The target was a Trm112 family protein from a Verrucomicrobiota bacterium, possibly just one domain of it, and the binder was a 120-residue nanobody (VHH).

Target sequence: MEETLLELLCAPLSHAALRMASSTELRQINSRIQQRLIRNRDGSILDIELDGSLLCESEKTCYPIRDGLPVLVPGEAFDWPLTS

Starting nanobody: DVQLVESGGGLVQPGGSLRLSCAASGDISGILVMGWYRQAPGKQRELVATIMGYGQTGYADSVKGRFTISRDNAKNTVYLQMNSLRPEDTAVYYCNALAIRSRYDLEPYWGQGTLVTVSS

Modelled complex:
């Protein structure tokens, strides 16, 4: 039900579909944030854990949710999953 | 707890316009997204339009170009401007909000609905 409202929302540049990151995915993301391993597209290293994240599977990116607010801004996106 | 109150429904001729309002009150912190669903008699409820806190919007294909969702943050109110109405738009329109209360705790809230009838 909650996922249905999100179906009409899309990534800001690609317009690809978004979904909520799962609890497992969020724990993995926040673990990497604590390790300073996540850099957003603006070049900033994330250092504060997220309340949630919107994942774009086709882009392999996430957009943060901070303080209950979804940040669908291209520069705030970060790669997920991480690859070397 | 969040209360959603819809208004603005009514009877309109084909080609006409209506503006629906959904006022949110109560514990409105953490509302991630609001939107409108509709349910016509004998049909499944369908998503019509959504709006996020930063203003990103989305529309069902059946209403693109005719409906516009917007919000007034000072009033905590979301609007659905419906133009070029057709008989197939006849439905009860429901306001819906999703609030994030803790990590992975999305809580949905619903209004009681407002009837829109498009009839010649």
């Amino acid at each position: 039900m909650e996922e249905t409202l999100l179906e009409l929302l899309c990534a800001p540049l690609s317009h690809a579909a978004l979904r909520m990151a799962s609890s497992t995915e969020l724990r993995q993301i926040n673990s990497r944030i604590q390790q300073r391993l996540i850099r957003n597209r603006d070049g900033s290293i994330l250092d504060i854990e997220l309340d949630g994240s919107l994942l774009c599977e086709s882009e392999k990116t996430c957009y943060p949710i901070r303080d209950g607010l979804p940040v669908l801004v291209p520069g705030e996106a970060f790669d997920w999953p991480l690859t070397s | 707890d969040v209360q959603l109150v819809e208004s603005g429904g009514g009877l309109v001729q084909p080609g006409g316009s209506l503006r629906l309002s959904c006022a949110a009150s109560g514990d409105i912190s953490g509302i991630l997204v609001m939107g409108w669903y509709r349910q016509a008699p004998g049909k499944q409820r369908e998503l019509v339009a959504t709006i996020m806190g930063y203003g990103q919007t989305g529309y069902a294909d059946s209403v693109k170009g005719r409906f516009t969702i917007s919000r007034d943050n000072a009033k905590n109110t979301v609007y659905l401007q419906m133009n070029s109405l057709r008989p197939e738009d006849t439905a009860v329109y429901y306001c819906n909000a999703l609030a994030i209360r803790s990590r992975y705790d999305l809580e949905p809230y619903w209004g009681q609905g407002t009837l829109v009838t498009v009839s010649s």

The site on the target was largely hydrophobic. It took in L5, L6, L8, S23 and L26 in helices, L54 and I65 in strands, and the loop residues E2, E3, T4, L9, M20, A21, S22, G68, L69, P70 and L72.

All structures and binding effects here were model predictions, so experiments might show something different. Numbering runs sequentially along each chain, with no antibody scheme, and every substitution was in the nanobody.

## Trial 1: A97->M

The first substitution was A97->M in CDR3. The starting design could not be placed reliably on the target, so A97 had no contacts to assign. Incorporating A97->M was predicted to boost affinity, and the variant became the running best. M97 only grazed the target's L5, which seemed too little to explain the gain. The longer side chain may instead have helped support CDR3.

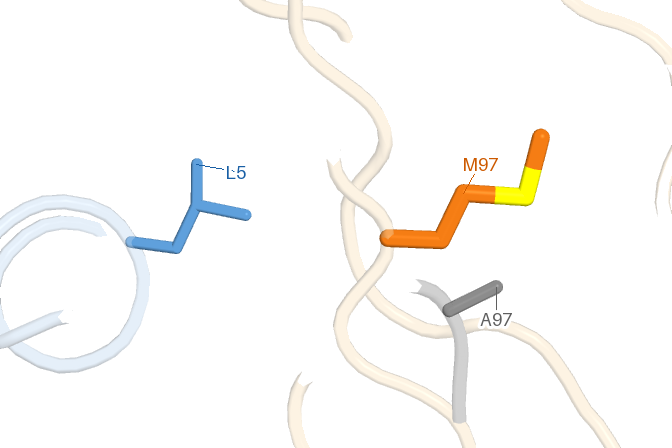
A97->M beside the target's L5, with the old side chain in gray, the new one in orange and target residues in blue. Each close-up shows one of several predicted models, with close polar atoms joined by dashes; the discussion ignores those that don't recur across predictions.

## Trial 2: R103->K

R103->K changed a CDR3 residue that lightly brushed the target's M20. The R103->K form was predicted to grip the target about as tightly, so the running best stayed. K103 brushed the target's M20 and D51, and framework R45 settled against the target's E2. Swapping one long, positive side chain for another at the rim probably changed little that mattered.

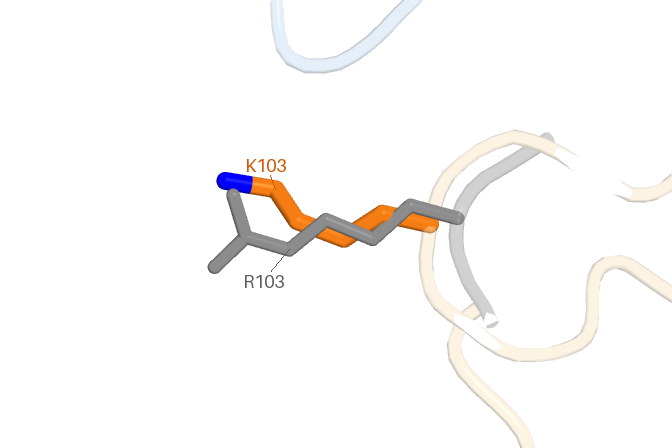
R103->K, with no target residue near enough to draw.

## Trial 3: G30->I

In CDR1, G30->I replaced a glycine in faint contact with the target's G68. What it produced was weaker predicted binding, and it was dropped. The model could no longer place the nanobody with confidence. A branched side chain may have crowded this close approach, or the loop may have needed glycine's backbone freedom.

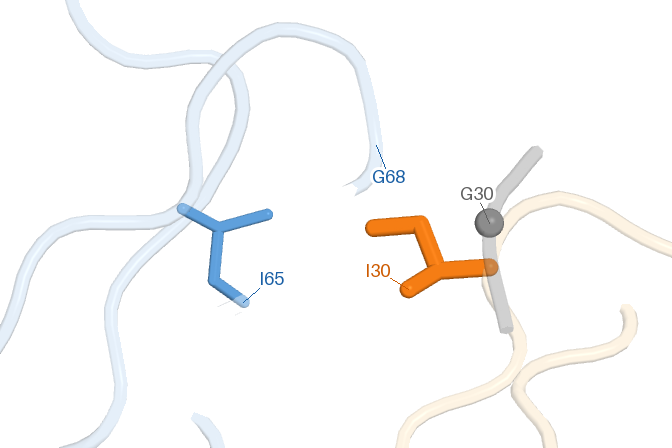
G30->I with the target's I65 and G68.

## Trial 4: V33->I

V33->I lengthened a CDR1 side chain that rested on the target's L5. Incorporating it was predicted to raise affinity, and it joined M97 in the running best. I33 reached the target's L8 and L9 as well as L5, while framework Y37 and R45 came against the target's E3 and E2, respectively. The extra carbon probably filled space among the leucines while keeping valine's branched, nonpolar character.

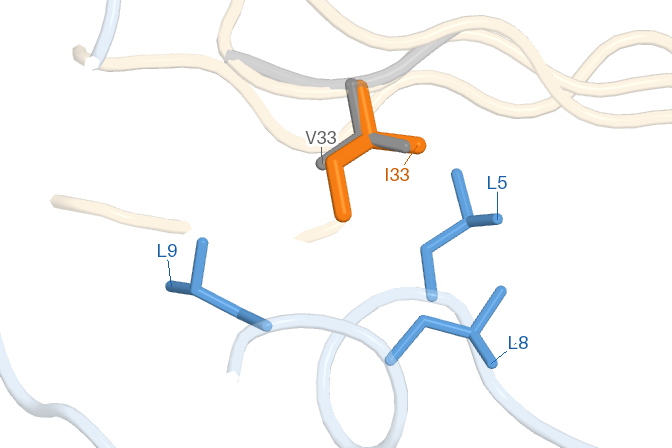
V33->I with the target's L5, L8 and L9.

## Trial 5: Y104->E and L106->F

Y104->E and L106->F came together in CDR3, where Y104 lay against the target's S23 and L106 against its M20. This form was predicted to grip the target far less tightly and was discarded. No reliable binding mode remained. Glutamate traded an aromatic surface for a charge, and phenylalanine may have been too bulky beside M20, but their effects could not be separated.

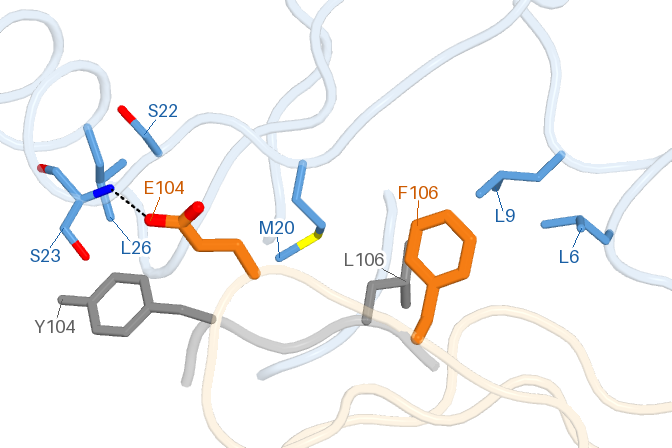
Y104->E and L106->F with the target's L6, L9, M20, S22, S23 and L26.

## Trial 6: L32->V and L106->V

L32->V and L106->V shortened two leucines. L32 in CDR1 nestled among the target's L9, L54 and P70, and L106 met its M20. What the pair produced was much weaker predicted binding, so the running best stood. The docking became uncertain. Valine is still hydrophobic but has less reach, so either substitution could have left a gap.

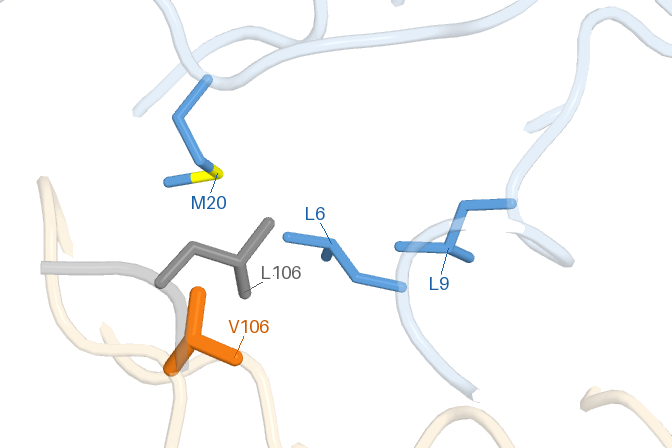
L106->V with the target's L6, L9 and M20.

## Trial 7: M52->V, Y54->I and S102->G

This trial combined M52->V and Y54->I in CDR2 with S102->G in CDR3. M52 grazed the target's L72, Y54 lay across its L69, P70 and V71, and S102 had no consistent partner. Incorporating all three was predicted to improve affinity, and they were carried forward.

V52 still grazed L72, I54 kept only L69, and G102 stayed clear of the target. Y37 also lost a hydrogen bond to the backbone of the target's L5. The contacts therefore did not explain the gain. Smaller side chains may have let the loops settle better, though no single substitution could be credited.

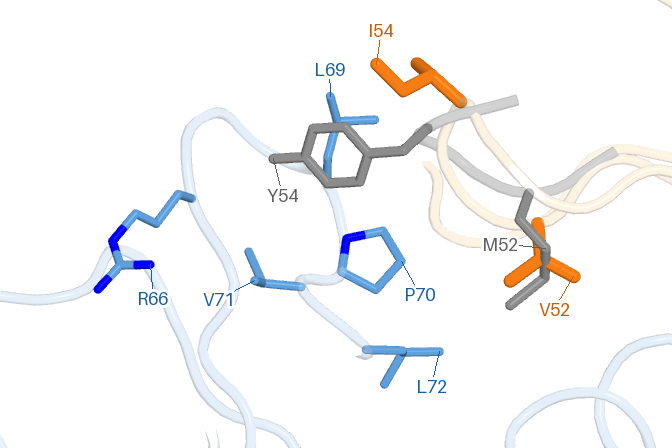
Y54->I and M52->V with the target's R66, L69, P70, V71 and L72.

## Trial 8: S29->G, I100->L and R103->W

S29->G altered a CDR1 residue just touching the target's G68. With it came I100->L and R103->W in CDR3, where I100 pressed on the target's M20 and R103 skimmed it. This form was predicted to hold the target far less tightly and was not kept. It had no dependable position on the target. A looser CDR1, altered branching against M20 or a bulky tryptophan could each have been responsible.

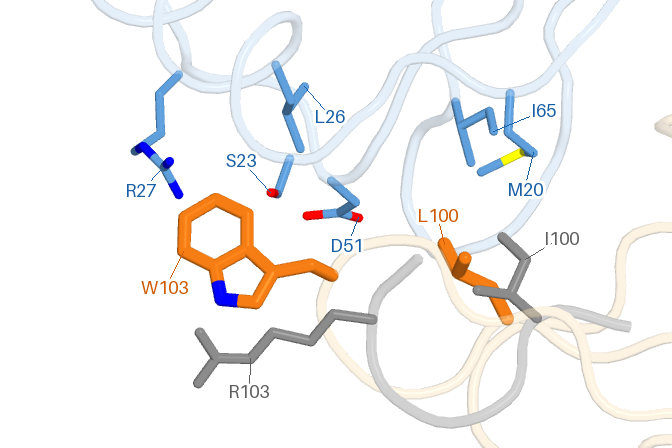
R103->W and I100->L with the target's M20, S23, L26, R27, D51 and I65.

## Trial 9: G30->Y

G30->Y put an aromatic ring on the CDR1 position that brushed the target's G68. The result was much weaker predicted binding, and the glycine stayed. As with isoleucine, the model found no convincing placement. Two differently shaped side chains had now done poorly here, suggesting limited room or a backbone shape that favored glycine.

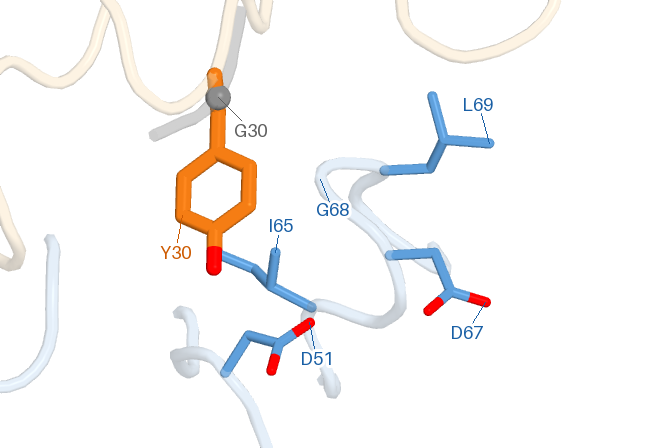
G30->Y with the target's D51, I65, D67, G68 and L69.

## Trial 10: L106->Y

L106->Y changed the CDR3 leucine lying against the target's M20, this time alone. Incorporating it was predicted to reduce affinity sharply, and it was rejected.

Y106 actually touched more of the target, adding L6 and L9 to M20, and Y104 gained the target's L26. However, L98 lost its contact with L9, and I100 lost M20. The ring seemed to win its contacts by displacing neighbors that had fitted well, so one residue's wider reach was a poor guide to the whole interface.

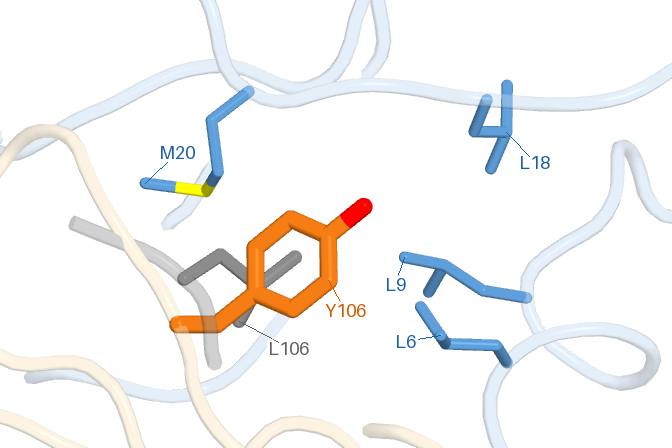
L106->Y with the target's L6, L9, L18 and M20.

## Trial 11: I28->T

I28->T made a CDR1 residue smaller and more polar at a position with no lasting target contact. The I28->T form was predicted to grip much less tightly, leaving the running best unchanged. The complex could not be modelled with confidence. Direct contacts offered no explanation, but I28 may have anchored CDR1 against the nanobody's own core.

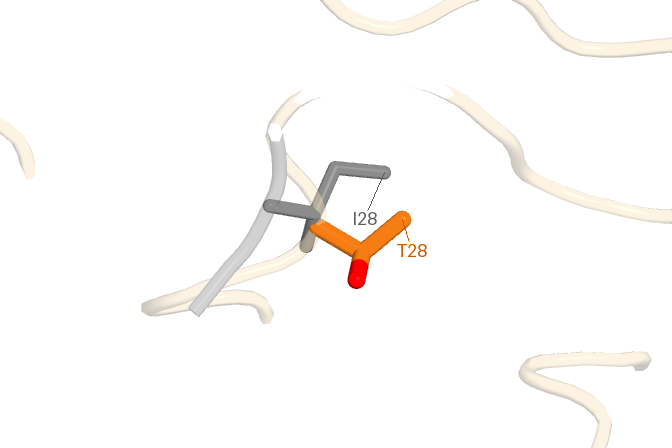
I28->T laid onto the earlier design's pose, with no target residue near enough to draw.

## Trial 12: M97->A and L98->V

M97->A restored the original alanine at a position grazing the target's L5, and L98->V shortened its neighbor, which sat against the target's L5, L6 and L9. What they produced was far weaker predicted binding, and neither was kept. The pose became unreliable, as it had been at the start. Losing methionine may have undone the first trial's gain, and valine may have fallen short of the leucines, but the trial could not apportion the loss.

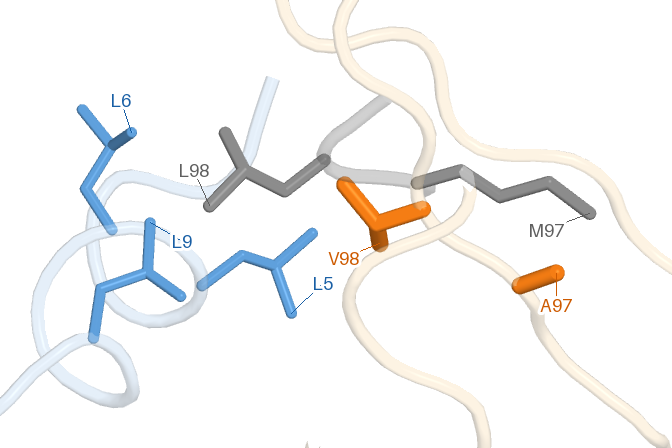
L98->V and M97->A with the target's L5, L6 and L9.

## Trial 13: G30->A, T50->R and R103->T

G30->A, T50->R and R103->T touched all three CDRs. G30 and R103 had marginal contacts with the target's G68 and M20, respectively, while T50 rested on its L8. Incorporating the set was predicted to cut affinity heavily, so it was discarded. No trustworthy pose emerged. A long, charged arginine looked ill suited to facing leucine, but the loss of G30 was also suspect, and R103->T could not be cleared.

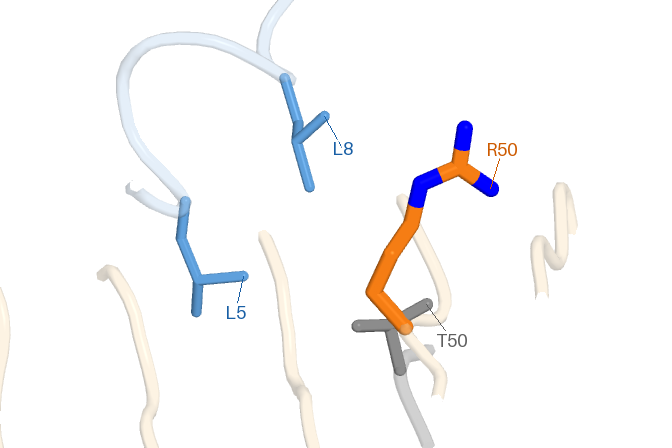
T50->R with the target's L5 and L8.

## Trial 14: T50->V and L106->K

T50->V and L106->K replaced residues lying against the target's L8 and M20, respectively. This form was predicted to bind far less tightly, and the running best held. Its placement was uncertain. Valine closely matches threonine in shape, so a charged lysine at a nonpolar contact seemed the likelier cause, although T50->V was never tested alone.

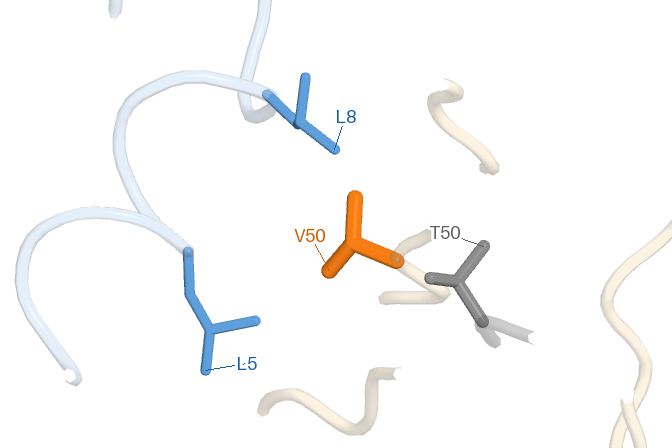
T50->V with the target's L5 and L8.

## Trial 15: S29->D

S29->D added a negative charge where CDR1 skimmed the target's G68. What it produced was a large drop in predicted binding, and the serine was retained.

D29 still skimmed G68. Elsewhere, L47 met the target's E3, I100 met its I65, and R103 hydrogen-bonded to the backbone of its D51, but L98 lost the target's L9. That contact had also gone with L106->Y, hinting that it mattered more than the additions, though the contacts did not show how aspartate caused the shift.

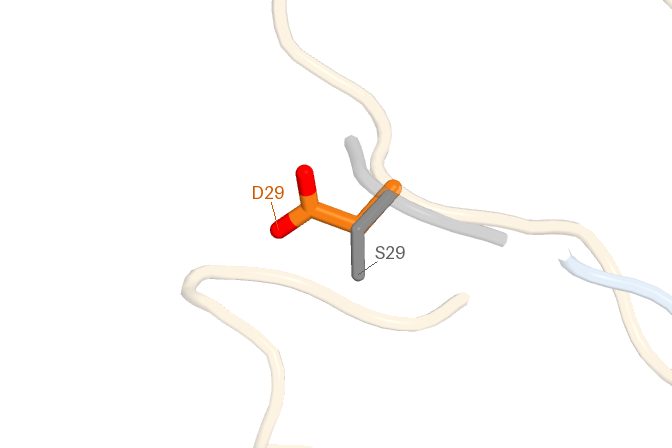
S29->D, with no target residue near enough to draw.

## Trial 16: L98->F

L98->F enlarged the CDR3 residue seated against the target's L5, L6 and L9. Incorporating it was predicted to lower affinity, and it was not carried forward. F98 kept L5 and L6 but missed L9, while the nanobody's L32, T50 and V52 picked up the target's L69, L5 and L8, respectively. The flat ring probably fitted the leucine cluster less well and shifted the nanobody.

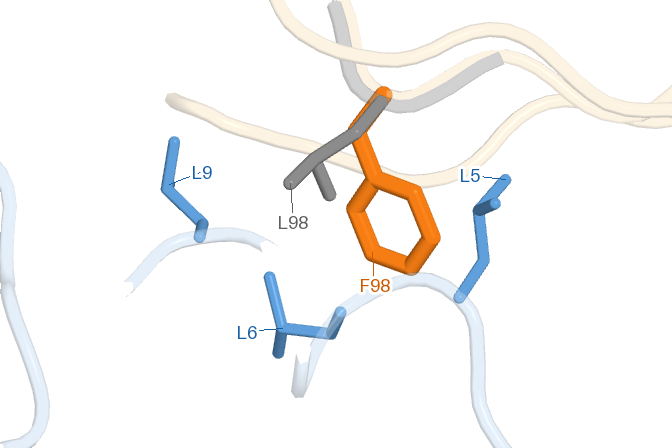
L98->F with the target's L5, L6 and L9.

## Trial 17: G55->D and R103->K

G55->D changed a CDR2 position with no regular target contact, and R103->K revisited the residue brushing the target's M20. This form was predicted to grip the target more tightly and became the running best.

D55 made no persistent contact, K103 still brushed M20, and framework L47 came against the target's E3. R103->K alone had been about neutral, which pointed toward G55->D, perhaps through the shape of CDR2. That earlier test used a different background, however, so the credit remained uncertain.

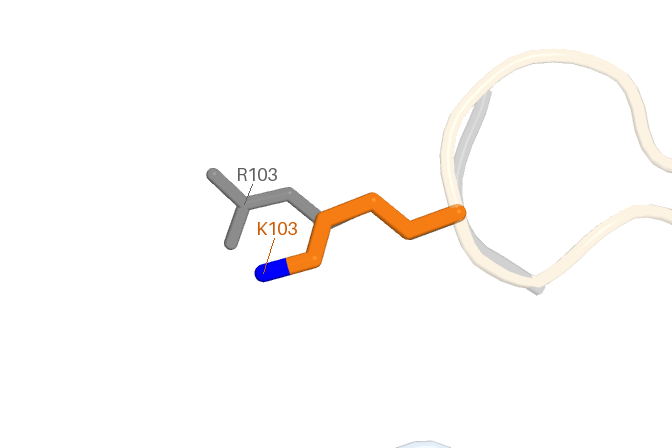
R103->K, with no target residue close enough to be shown.

## Trial 18: L98->A

L98->A trimmed the side chain contacting the target's L5, L6 and L9 to a methyl group. What it produced was far weaker predicted binding, so the leucine stayed. The model lost confidence in the docking. Alanine probably left a cavity, and together with the phenylalanine result this suggested that the position needed leucine's size and shape.

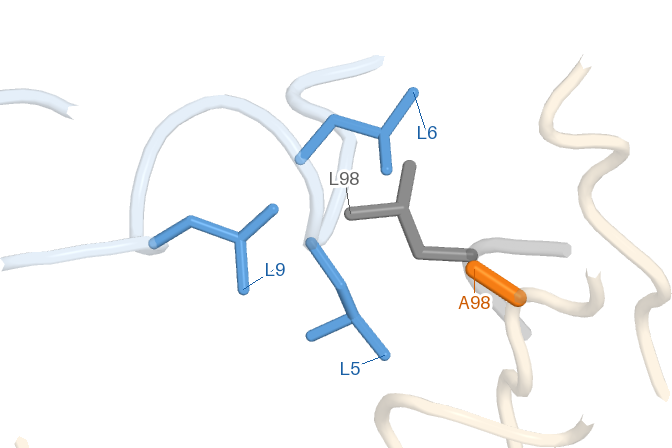
L98->A with the target's L5, L6 and L9.

## The overall best design

The best design came from trial 17 and carried V33->I, M52->V, Y54->I, G55->D, A97->M, S102->G and R103->K. It was predicted to bind far better than the start, with a confidently modelled interface.

Final nanobody: DVQLVESGGGLVQPGGSLRLSCAASGDISGILIMGWYRQAPGKQRELVATIVGIDQTGYADSVKGRFTISRDNAKNTVYLQMNSLRPEDTAVYYCNMLAIRGKYDLEPYWGQGTLVTVSS

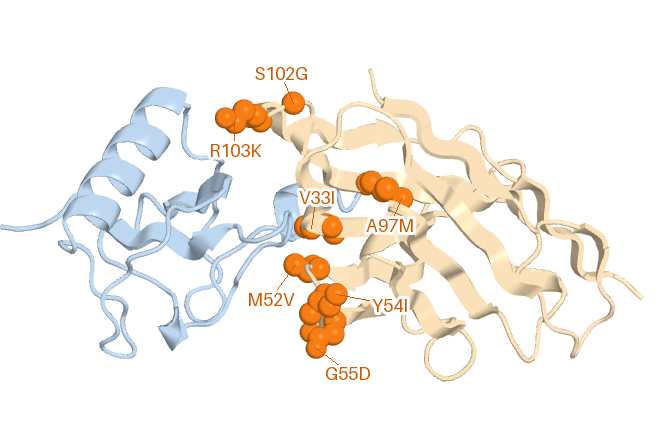
The whole final complex, with the target in pale blue, the nanobody in pale orange and side chains differing from the start as orange spheres.

## What this target wanted from a binder

The predictions favored closely fitted aliphatic side chains against the target's L5, L6, L8 and L9. The nanobody's I33 and L98 had the clearest support there, with T50 against L8 and N96 against L5. L32 bridged the target's L9, L54, I65 and P70. On the other flank, I100 and L106 covered the target's M20, and Y104 lay against its S23.

Polar contacts completed the modelled interface. R45 formed a salt bridge with the target's E2, Y37 hydrogen-bonded to the backbone of its E3, and I31 made a backbone-to-backbone hydrogen bond with its G68. L47 also rested on the target's E3, and N73 on its L69. None of these positions was varied.

The predictions also favored keeping I28, S29, G30 and M97 despite their slight or absent contacts, while position 103 accepted arginine or lysine. They disfavored aromatic rings at 98 and 106, alanine at 98, bulk at 30 and aspartate at 29. Shortening L32 or L106 and putting charge at 50, 104 or 106 also looked risky, though these were only tried in combinations. Extra contacts never made up for losing the fit of L98 against the target's L9.